# Designing a nanobody against a Ner DNA-binding protein

The target is Ner winged helix-turn-helix DNA-binding domain-containing protein.

Target sequence: MMNGKEVISADWHRIDIVAALHKRGMTMRGLSEDAGLKPDTLKNALARSYPKGERIIAGALNVDPASIWPSRYMRKAS

Starting nanobody, numbered sequentially along its chain: EVQLVESGGGVVQPGGSLRLSCAASGFPSNDPVMYWYRQAAGIERELIASILKSGYTDYVDSVKGRFTISRDNSENTMYLQMNSLRAEDTGLYYCAAIQVEDLLTRREIYWGQGTLVTVSS

The predicted pose of the binder on its target:
Amino acid sequence: MMNGKEVISADWHRIDIVAALHKRGMTMRGLSEDAGLKPDTLKNALARSYPKGERIIAGALNVDPASIWPSRYMRKAS
Amino acid sequence: EVQLVESGGGVVQPGGSLRLSCAASGFPSNDPVMYWYRQAAGIERELIASILKSGYTDYVDSVKGRFTISRDNSENTMYLQMNSLRAEDTGLYYCAAIQVEDLLTRREIYWGQGTLVTVSS
């Protein structure tokens, strides 16, 4: 019998971001509107690099954007 | 301590259906994100479907409309209903889960052992 476990260092899946926001009583659409954007604009950060949207999402989760999207912020590391 | 046990795999003809189950135990709380992954021979595992405790779901395009993920929170069991199966759906299907609280910290994901689905004529 084997019990598998590992630590993930890759970018979050979009459902992970949704889950974290829902835990805090937020939604992507609500957060987008609260930031003065159209309801569907913020979700573009889930699909591609969008630093403003990334800061809004990460701020709502009280973490740095690089914690959610390491691949987007890994520069000059060699 | 945390364990995920998949079942329901088998051999089925193209166009057939199977229902996979994932029994979860040992979670200290409450609210994991749960996933189904699959792995065909020689390929990396791919996420195919995911579900939140709230019932919010997400699917990759290749299974959308054919597969349905569902979850019974009272029994800590997740299901994958697979319809209209194709040869390319053949592979080892894994249940996986992560606690939402761990997303913001260590991001420890738990894996089951997999259940084999073979679609052949």
């Amino acid at each position: 019998m084997m019990n598998g476990k590992e630590v993930i260092s890759a970018d979050w899946h979009r459902i992970d971001i949704v889950a974290a926001l829902h835990k805090r009583g937020m939604t992507m659409r609500g957060l987008s509107e609260d930031a003065g954007l159209k309801p569907d604009t913020l979700k573009n950060a889930l699909a591609r690099s969008y630093p403003k949207g990334e800061r809004i999402i990460a701020g709502a989760l009280n973490v740095d954007p690089a914690s959610i999207w390491p691949s987007r912020y890994m520069r000059k590391a060699s | 301590e945390v364990q995920l046990v998949e079942s329901g795999g088998g051999v089925v003809q193209p166009g057939g259906s199977l229902r996979l189950s994932c029994a979860a135990s040992g979670f200290p709380s409450n609210d994991p994100v749960m996933y189904w992954y699959r792995q065909a021979a020689g390929i990396e595992r791919e996420l195919i479907a995911s579900i939140l405790k709230s019932g919010y779901t997400d699917y990759v395009d290749s299974v959308k409309g054919r597969f349905t993920i569902s979850r019974d929170n009272s029994e800590n069991t997740m299901y994958l209903q697979m319809n209209s199966l194709r040869a390319e759906d053949t592979g080892l299907y894994y249940c996986a889960a992560i606690q939402v609280e761990d997303l913001l910290t260590r991001r420890e994901i738990y894996w089951g052992q997999g259940t084999l689905v073979t679609v052949s004529s």

Every structure and effect described here is predicted, and none rests on a binding measurement.

## CDR2 and CDR3 along the target's helix and strand

What does S54->D do in the binder's CDR2? It brings a predicted gain and is carried forward. Serine has no lasting contact with the target, whereas aspartate hydrogen-bonds to H22 on the target's helix. Binder D58 also settles against target R14. The carboxylate probably reaches a partner that the short hydroxyl cannot.

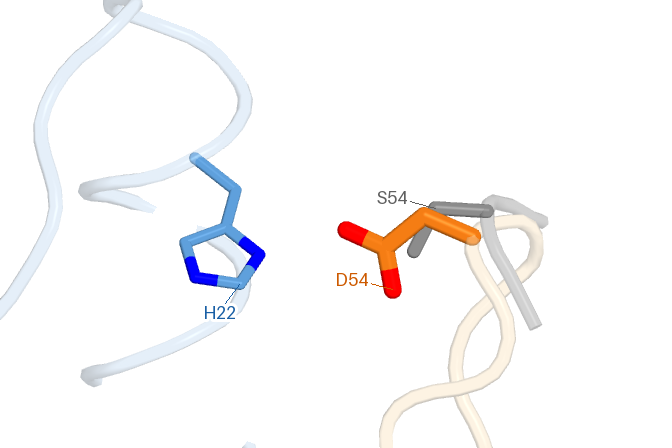
S54->D is shown beside target H22, with the old side chain gray, the new one orange and the target blue. Throughout, dashed lines are the polar contacts of just the one model drawn; the description keeps to bonds found in a majority of the models.

How does V100->L in CDR3 compare with the best design so far? The change is predicted to be harmful, so valine stays. Both side chains lie against target A19 and K23, but with leucine, binder D31 loses its salt bridge to K23 and binder W111 parts from target E6. Leucine's shape may fit this spot less well.

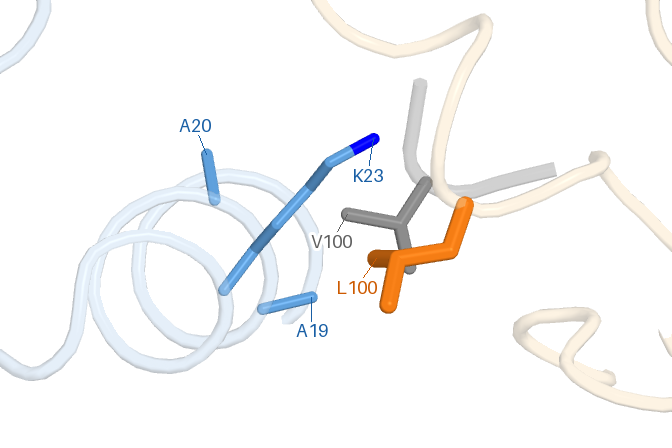
V100->L is shown with target A19, A20 and K23.

What happens with L52->E in CDR2? A large loss is predicted, and the candidate is dropped. Leucine covers target I15, V18 and A19, a nonpolar patch on the helix. The glutamate version cannot be placed reliably, so its contacts are unknown, but burying a charge against such a patch is likely to be costly.

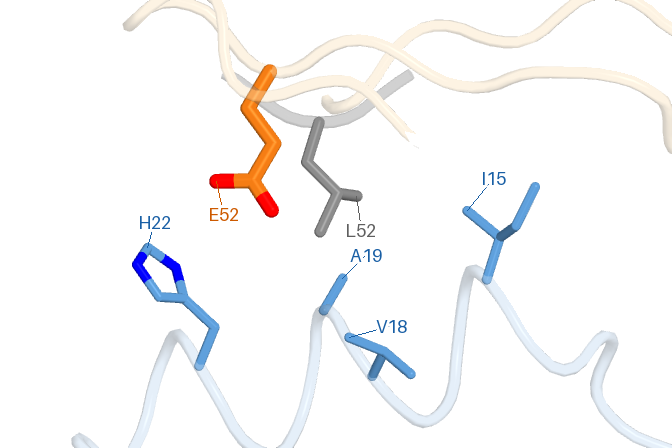
L52->E is shown with target I15, V18, A19 and H22.

And L103->D, in CDR3? This is a predicted loss, and leucine is retained. It rests against target W12 and D16, while aspartate only grazes target V63. Binder D102 and L104 find target R24, but binder Y37 and Y59 lose their hydrogen bonds to target H13 and R14, respectively. An acid is plausibly a poor neighbour for an aromatic ring and another acid.

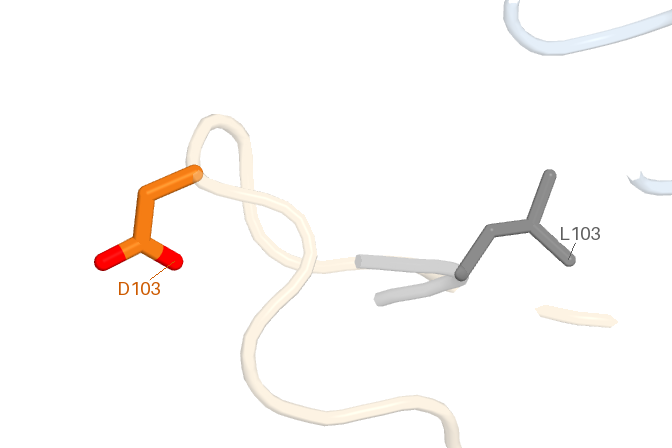
L103->D is shown with the old binder laid onto the new pose.

Further along CDR3, what comes of I109->T? It is predicted to be harmful and is set aside. Isoleucine forms a backbone-to-backbone hydrogen bond with E6 in the target's strand and leans on target E6 and I8. No dependable pose emerges with threonine, so it is only an inference that its shorter side chain covers I8 less well.

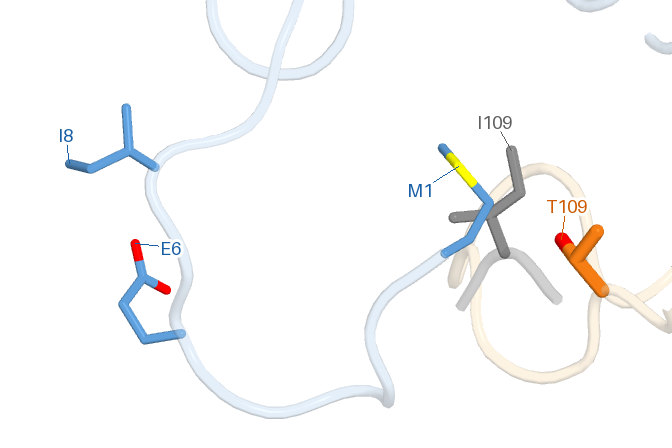
I109->T is shown with target M1, E6 and I8.

What is the effect of R107->Y in the same loop? The result is a large predicted loss, and arginine remains. Arginine pairs its backbone with target I8, hydrogen-bonds to the target backbone at I8 and A10, lies along I8 and W12, and forms a salt bridge with target D16. Where the tyrosine candidate sits is uncertain, but its ring offers neither the positive charge nor the same spread of hydrogen-bond donors.

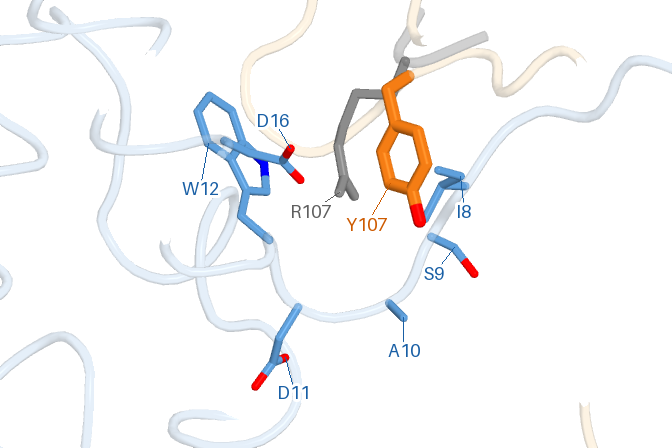
R107->Y is laid onto the earlier design's pose, with target I8, S9, A10, D11, W12 and D16.

Back in CDR2, how does D58->A fare? The prediction is a loss, so aspartate is kept. Alanine still touches target I15 but gives up the salt bridge and close contact with target R14. Nearby packing rearranges, and binder Y37 loses its hydrogen bond to target H13. The missing charge pair is the simplest explanation.

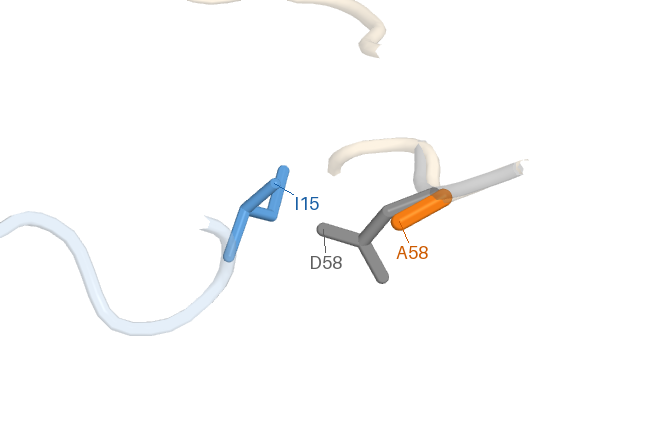
D58->A is shown near target I15, with the old binder laid onto the new pose.

What follows from R107->G in CDR3? This change is predicted to be harmful and is not adopted. Glycine holds none of arginine's contacts with target I8, A10, W12 and D16, and the binder shifts position. Binder E108 loses its salt bridge to target K5, and binder I109 its backbone bond to target E6. Arginine therefore seems to help hold the neighbouring stretch against the target's strand.

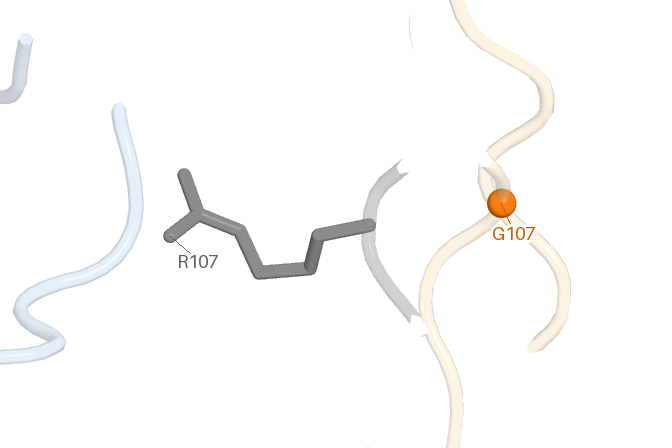
R107->G is shown with the old binder superimposed on the new pose.

## CDR1, CDR3 and the helix around target A19 and K23

Does D102->N in CDR3 make a difference? Yes, it is predicted to be helpful, and it joins D54 in the best design so far. Neither aspartate nor asparagine touches the target steadily, so the contacts do not explain the result. Removing a negative charge might affect the loop's shape or its longer-range electrostatics.

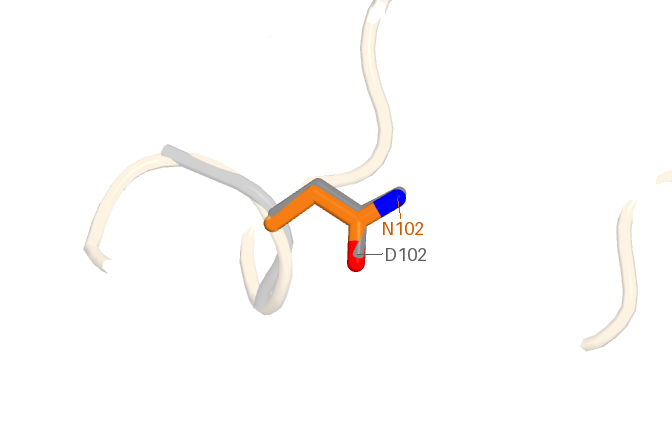
D102->N is shown with no target residue close enough to draw.

With N102 in place, what does V100->L do? It now produces a large predicted loss and is again discarded. Leucine meets target A19 and K23 just as valine does, while binder D58 no longer nestles against target R14. That small difference hardly accounts for the size of the effect, but leucine is disfavored in both backgrounds.

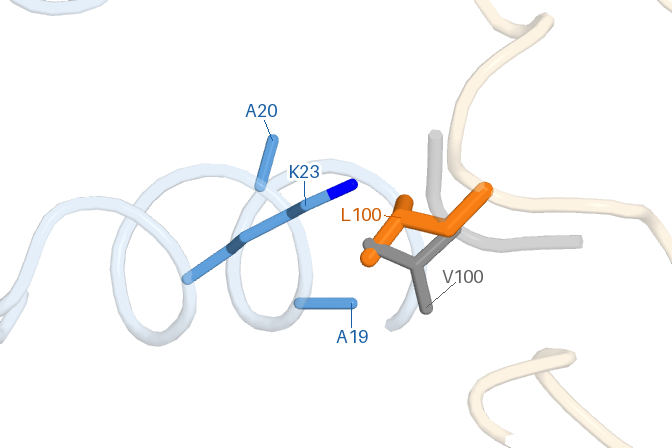
V100->L is shown alongside target A19, A20 and K23.

How does L103->D behave in this same background? It is predicted to be very harmful, and leucine stays. Contact with target W12 and D16 again gives way to a faint brush with target V63. Binder N102 and L104 reach target R24, but binder V100 leaves target A19 and K23, and binder Y37 loses its bond to target H13. The new contacts apparently cannot make up for leucine's seat on W12.

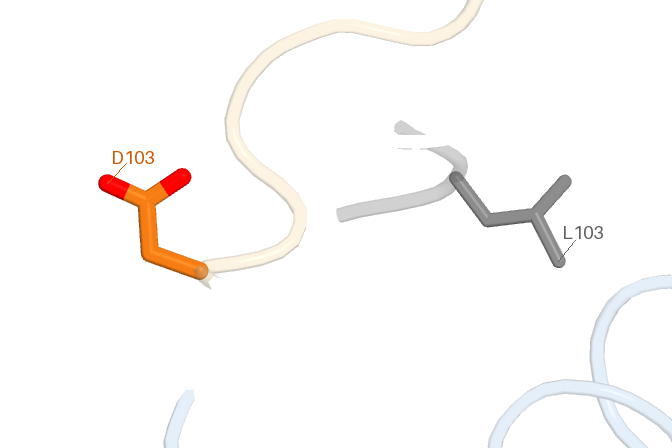
L103->D is shown with the old binder overlaid on the new pose.

What about P32->I in CDR1? This is a predicted gain, and the change is carried forward. Neither residue has a persistent target contact, and binder D31 even loses its salt bridge to target K23, so the contacts offer no explanation. Replacing proline frees the backbone, which might let CDR1 take a more suitable shape.

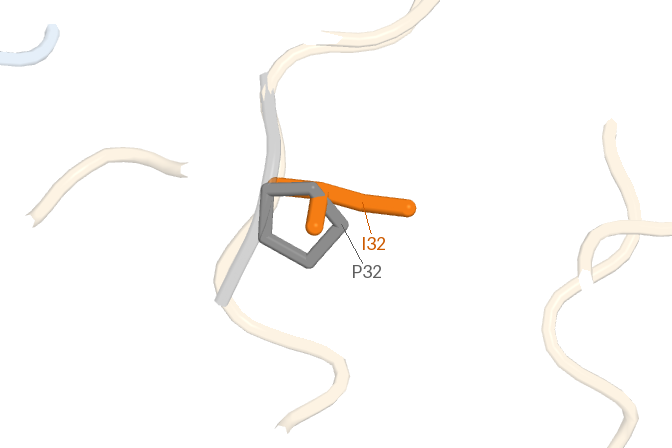
P32->I is shown with no target residue near enough to draw.

How does a candidate with V100->W in CDR3 do? The change is predicted to be harmless but brings no gain, so valine remains. In this design valine touches target K23, and tryptophan adds target A20. Binder D31 regains its salt bridge, while binder V33 and Y35 leave target I15 and binder Y37 loses its bond to target H13. These shifts may cancel. Since so large a ring is tolerated, bulk alone cannot explain the losses with leucine.

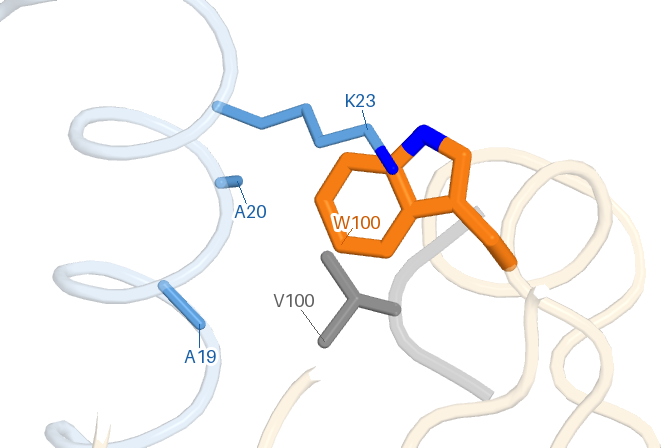
V100->W is shown with target A19, A20 and K23.

## The helix face from target R14 to K23

What does removing a hydroxyl with Y56->F do in CDR2? The predicted effect is neutral, and tyrosine is kept. Either ring lies across target I15, V18 and H22, and the candidate adds a contact between binder Q113 and target M2. The aromatic ring appears to do the work here, with little help from the hydroxyl.

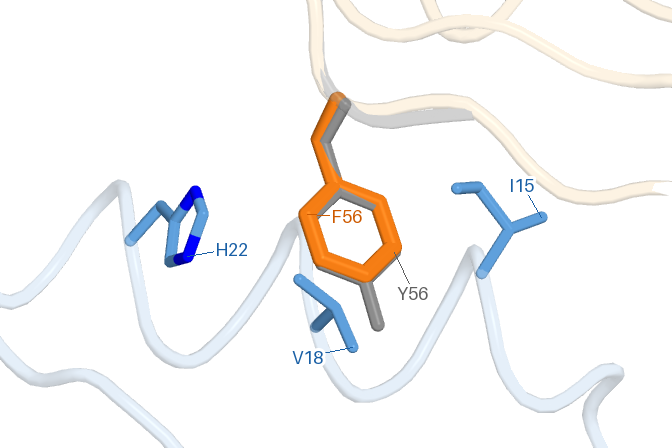
Y56->F is shown with target I15, V18 and H22.

Does shortening a CDR3 acid with E101->D matter? Essentially no change is predicted, and glutamate stays. It scarcely reaches target K23, whereas aspartate forms a salt bridge there, as does binder D31. Meanwhile binder L103 loses touch with target A20, and binder R107 loses its salt bridge to target D16. The candidate seems to trade one set of interactions for another of similar worth.

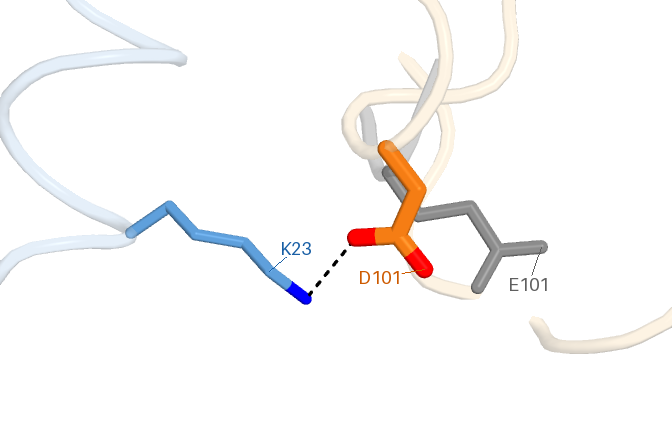
E101->D is shown beside target K23.

What results from V33->I in CDR1? It is predicted to be helpful and becomes part of the best design so far. Valine touches only target I15, while isoleucine extends to target D16 and A19 as well. The salt bridge between binder D31 and target K23 also returns. The extra carbon probably fills a little space against the helix while preserving valine's branching near the backbone.

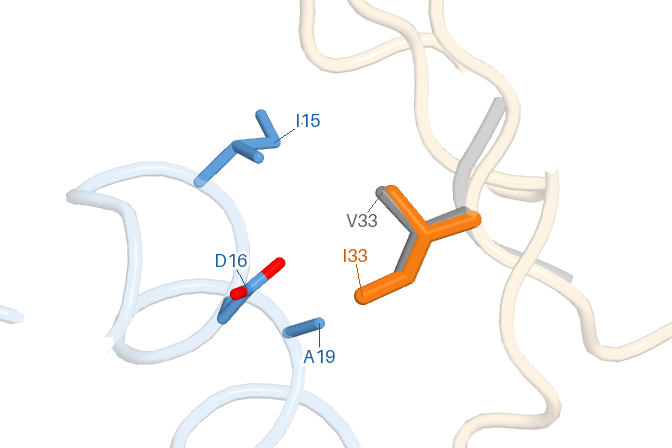
V33->I is shown with target I15, D16 and A19.

How does an aromatic ring, introduced by D58->Y, fare in CDR2? A loss is predicted, so the change is left behind. Tyrosine still lies against target R14 but cannot form the salt bridge. Binder I33 and Y35 also lose contact with target I15, and binder D31 loses its pairing with target K23. Together with the alanine result, this suggests that R14 favors a negative partner over contact alone.

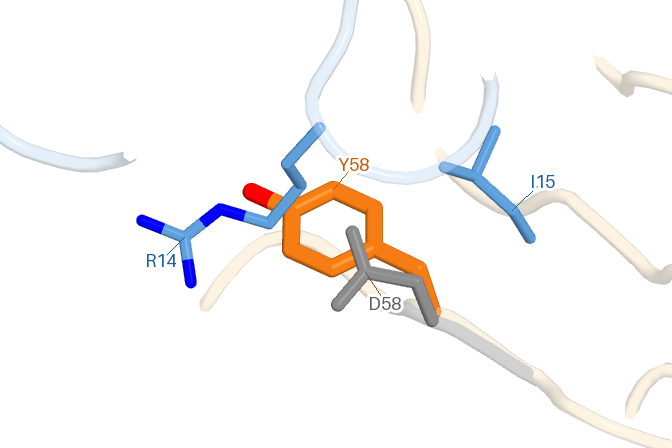
D58->Y is shown with target R14 and I15.

## CDR3 beside the target's N-terminal strand

What happens when R107->A trims this side chain to a methyl group? The predicted loss is large, and arginine is retained. Its contacts with target I8, A10, W12 and D16 vanish. Binder R106 also leaves target V7, binder E108 loses its salt bridge to target K5, and binder I109 loses its backbone bond to target E6. As with glycine, the disruption spreads along the strand, which points to arginine as an anchor.

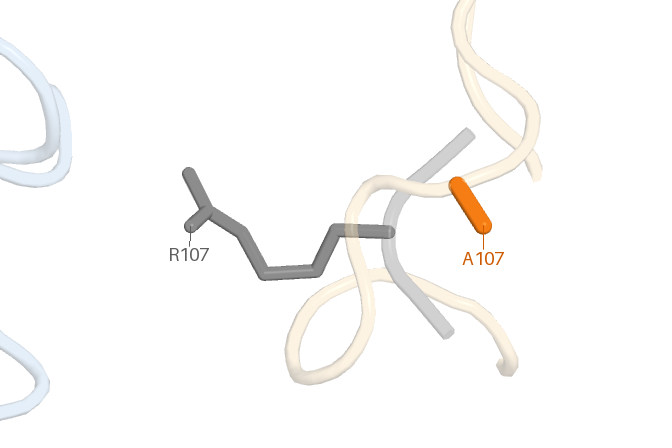
R107->A is shown with the old binder laid onto the new pose.

And what does I109->K do nearby? It is predicted to be harmless, with no advantage, so isoleucine stays. Lysine preserves the backbone bond to target E6 and the contact with target I8, though it no longer leans on E6, and binder E108 gains packing against target K5. Lysine's long carbon chain may cover I8 in a way that threonine cannot.

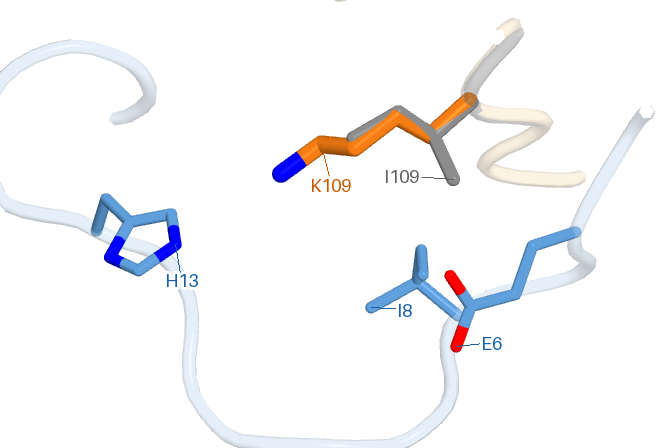
I109->K is shown with target E6, I8 and H13.

## The whole interface

Which design comes out best overall? It is the one carrying P32->I, V33->I, S54->D and D102->N, which shows a large predicted gain over the start and has a confidently modelled interface.

Final sequence: EVQLVESGGGVVQPGGSLRLSCAASGFPSNDIIMYWYRQAAGIERELIASILKDGYTDYVDSVKGRFTISRDNSENTMYLQMNSLRAEDTGLYYCAAIQVENLLTRREIYWGQGTLVTVSS

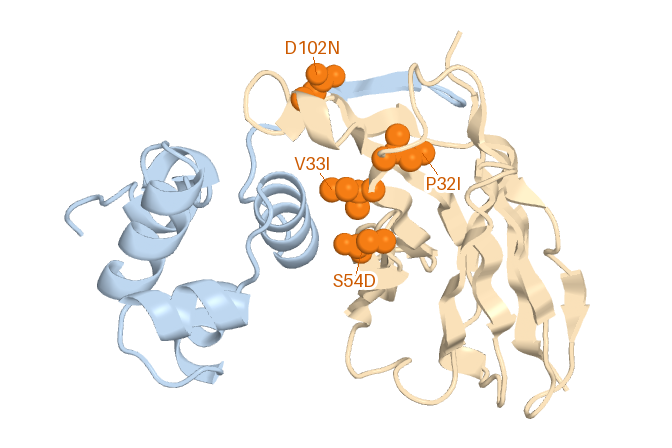
The final complex is shown with the target pale blue, the binder pale orange and the side chains that differ from the start as orange spheres.

So what does this target want from a binder? Along its N-terminal stretch, the predictions favor backbone pairing of binder R107, I109 and W111 with target I8, E6 and G4. Position 107 calls for arginine, which also reaches target A10, W12 and D16. Tyrosine, glycine and alanine all bring predicted losses there. Position 109 accepts isoleucine or lysine, while threonine is disfavored.

On the helix, the predictions favor nonpolar cover for target I15, V18 and A19, supplied by binder I33, L52 and an aromatic ring at 56, with binder L103 against nearby target W12. Acids suit the rim of this patch, where binder D54 meets target H22 and binder D58 meets target R14. Binder I32 and N102 are also favored, although neither makes steady contact.

The predictions argue against putting acids at binder positions 52 and 103, removing the acid at 58, or using leucine at 100, where valine serves and tryptophan is tolerated. They also caution against judging a change by a new contact alone, since that contact may come at the expense of others.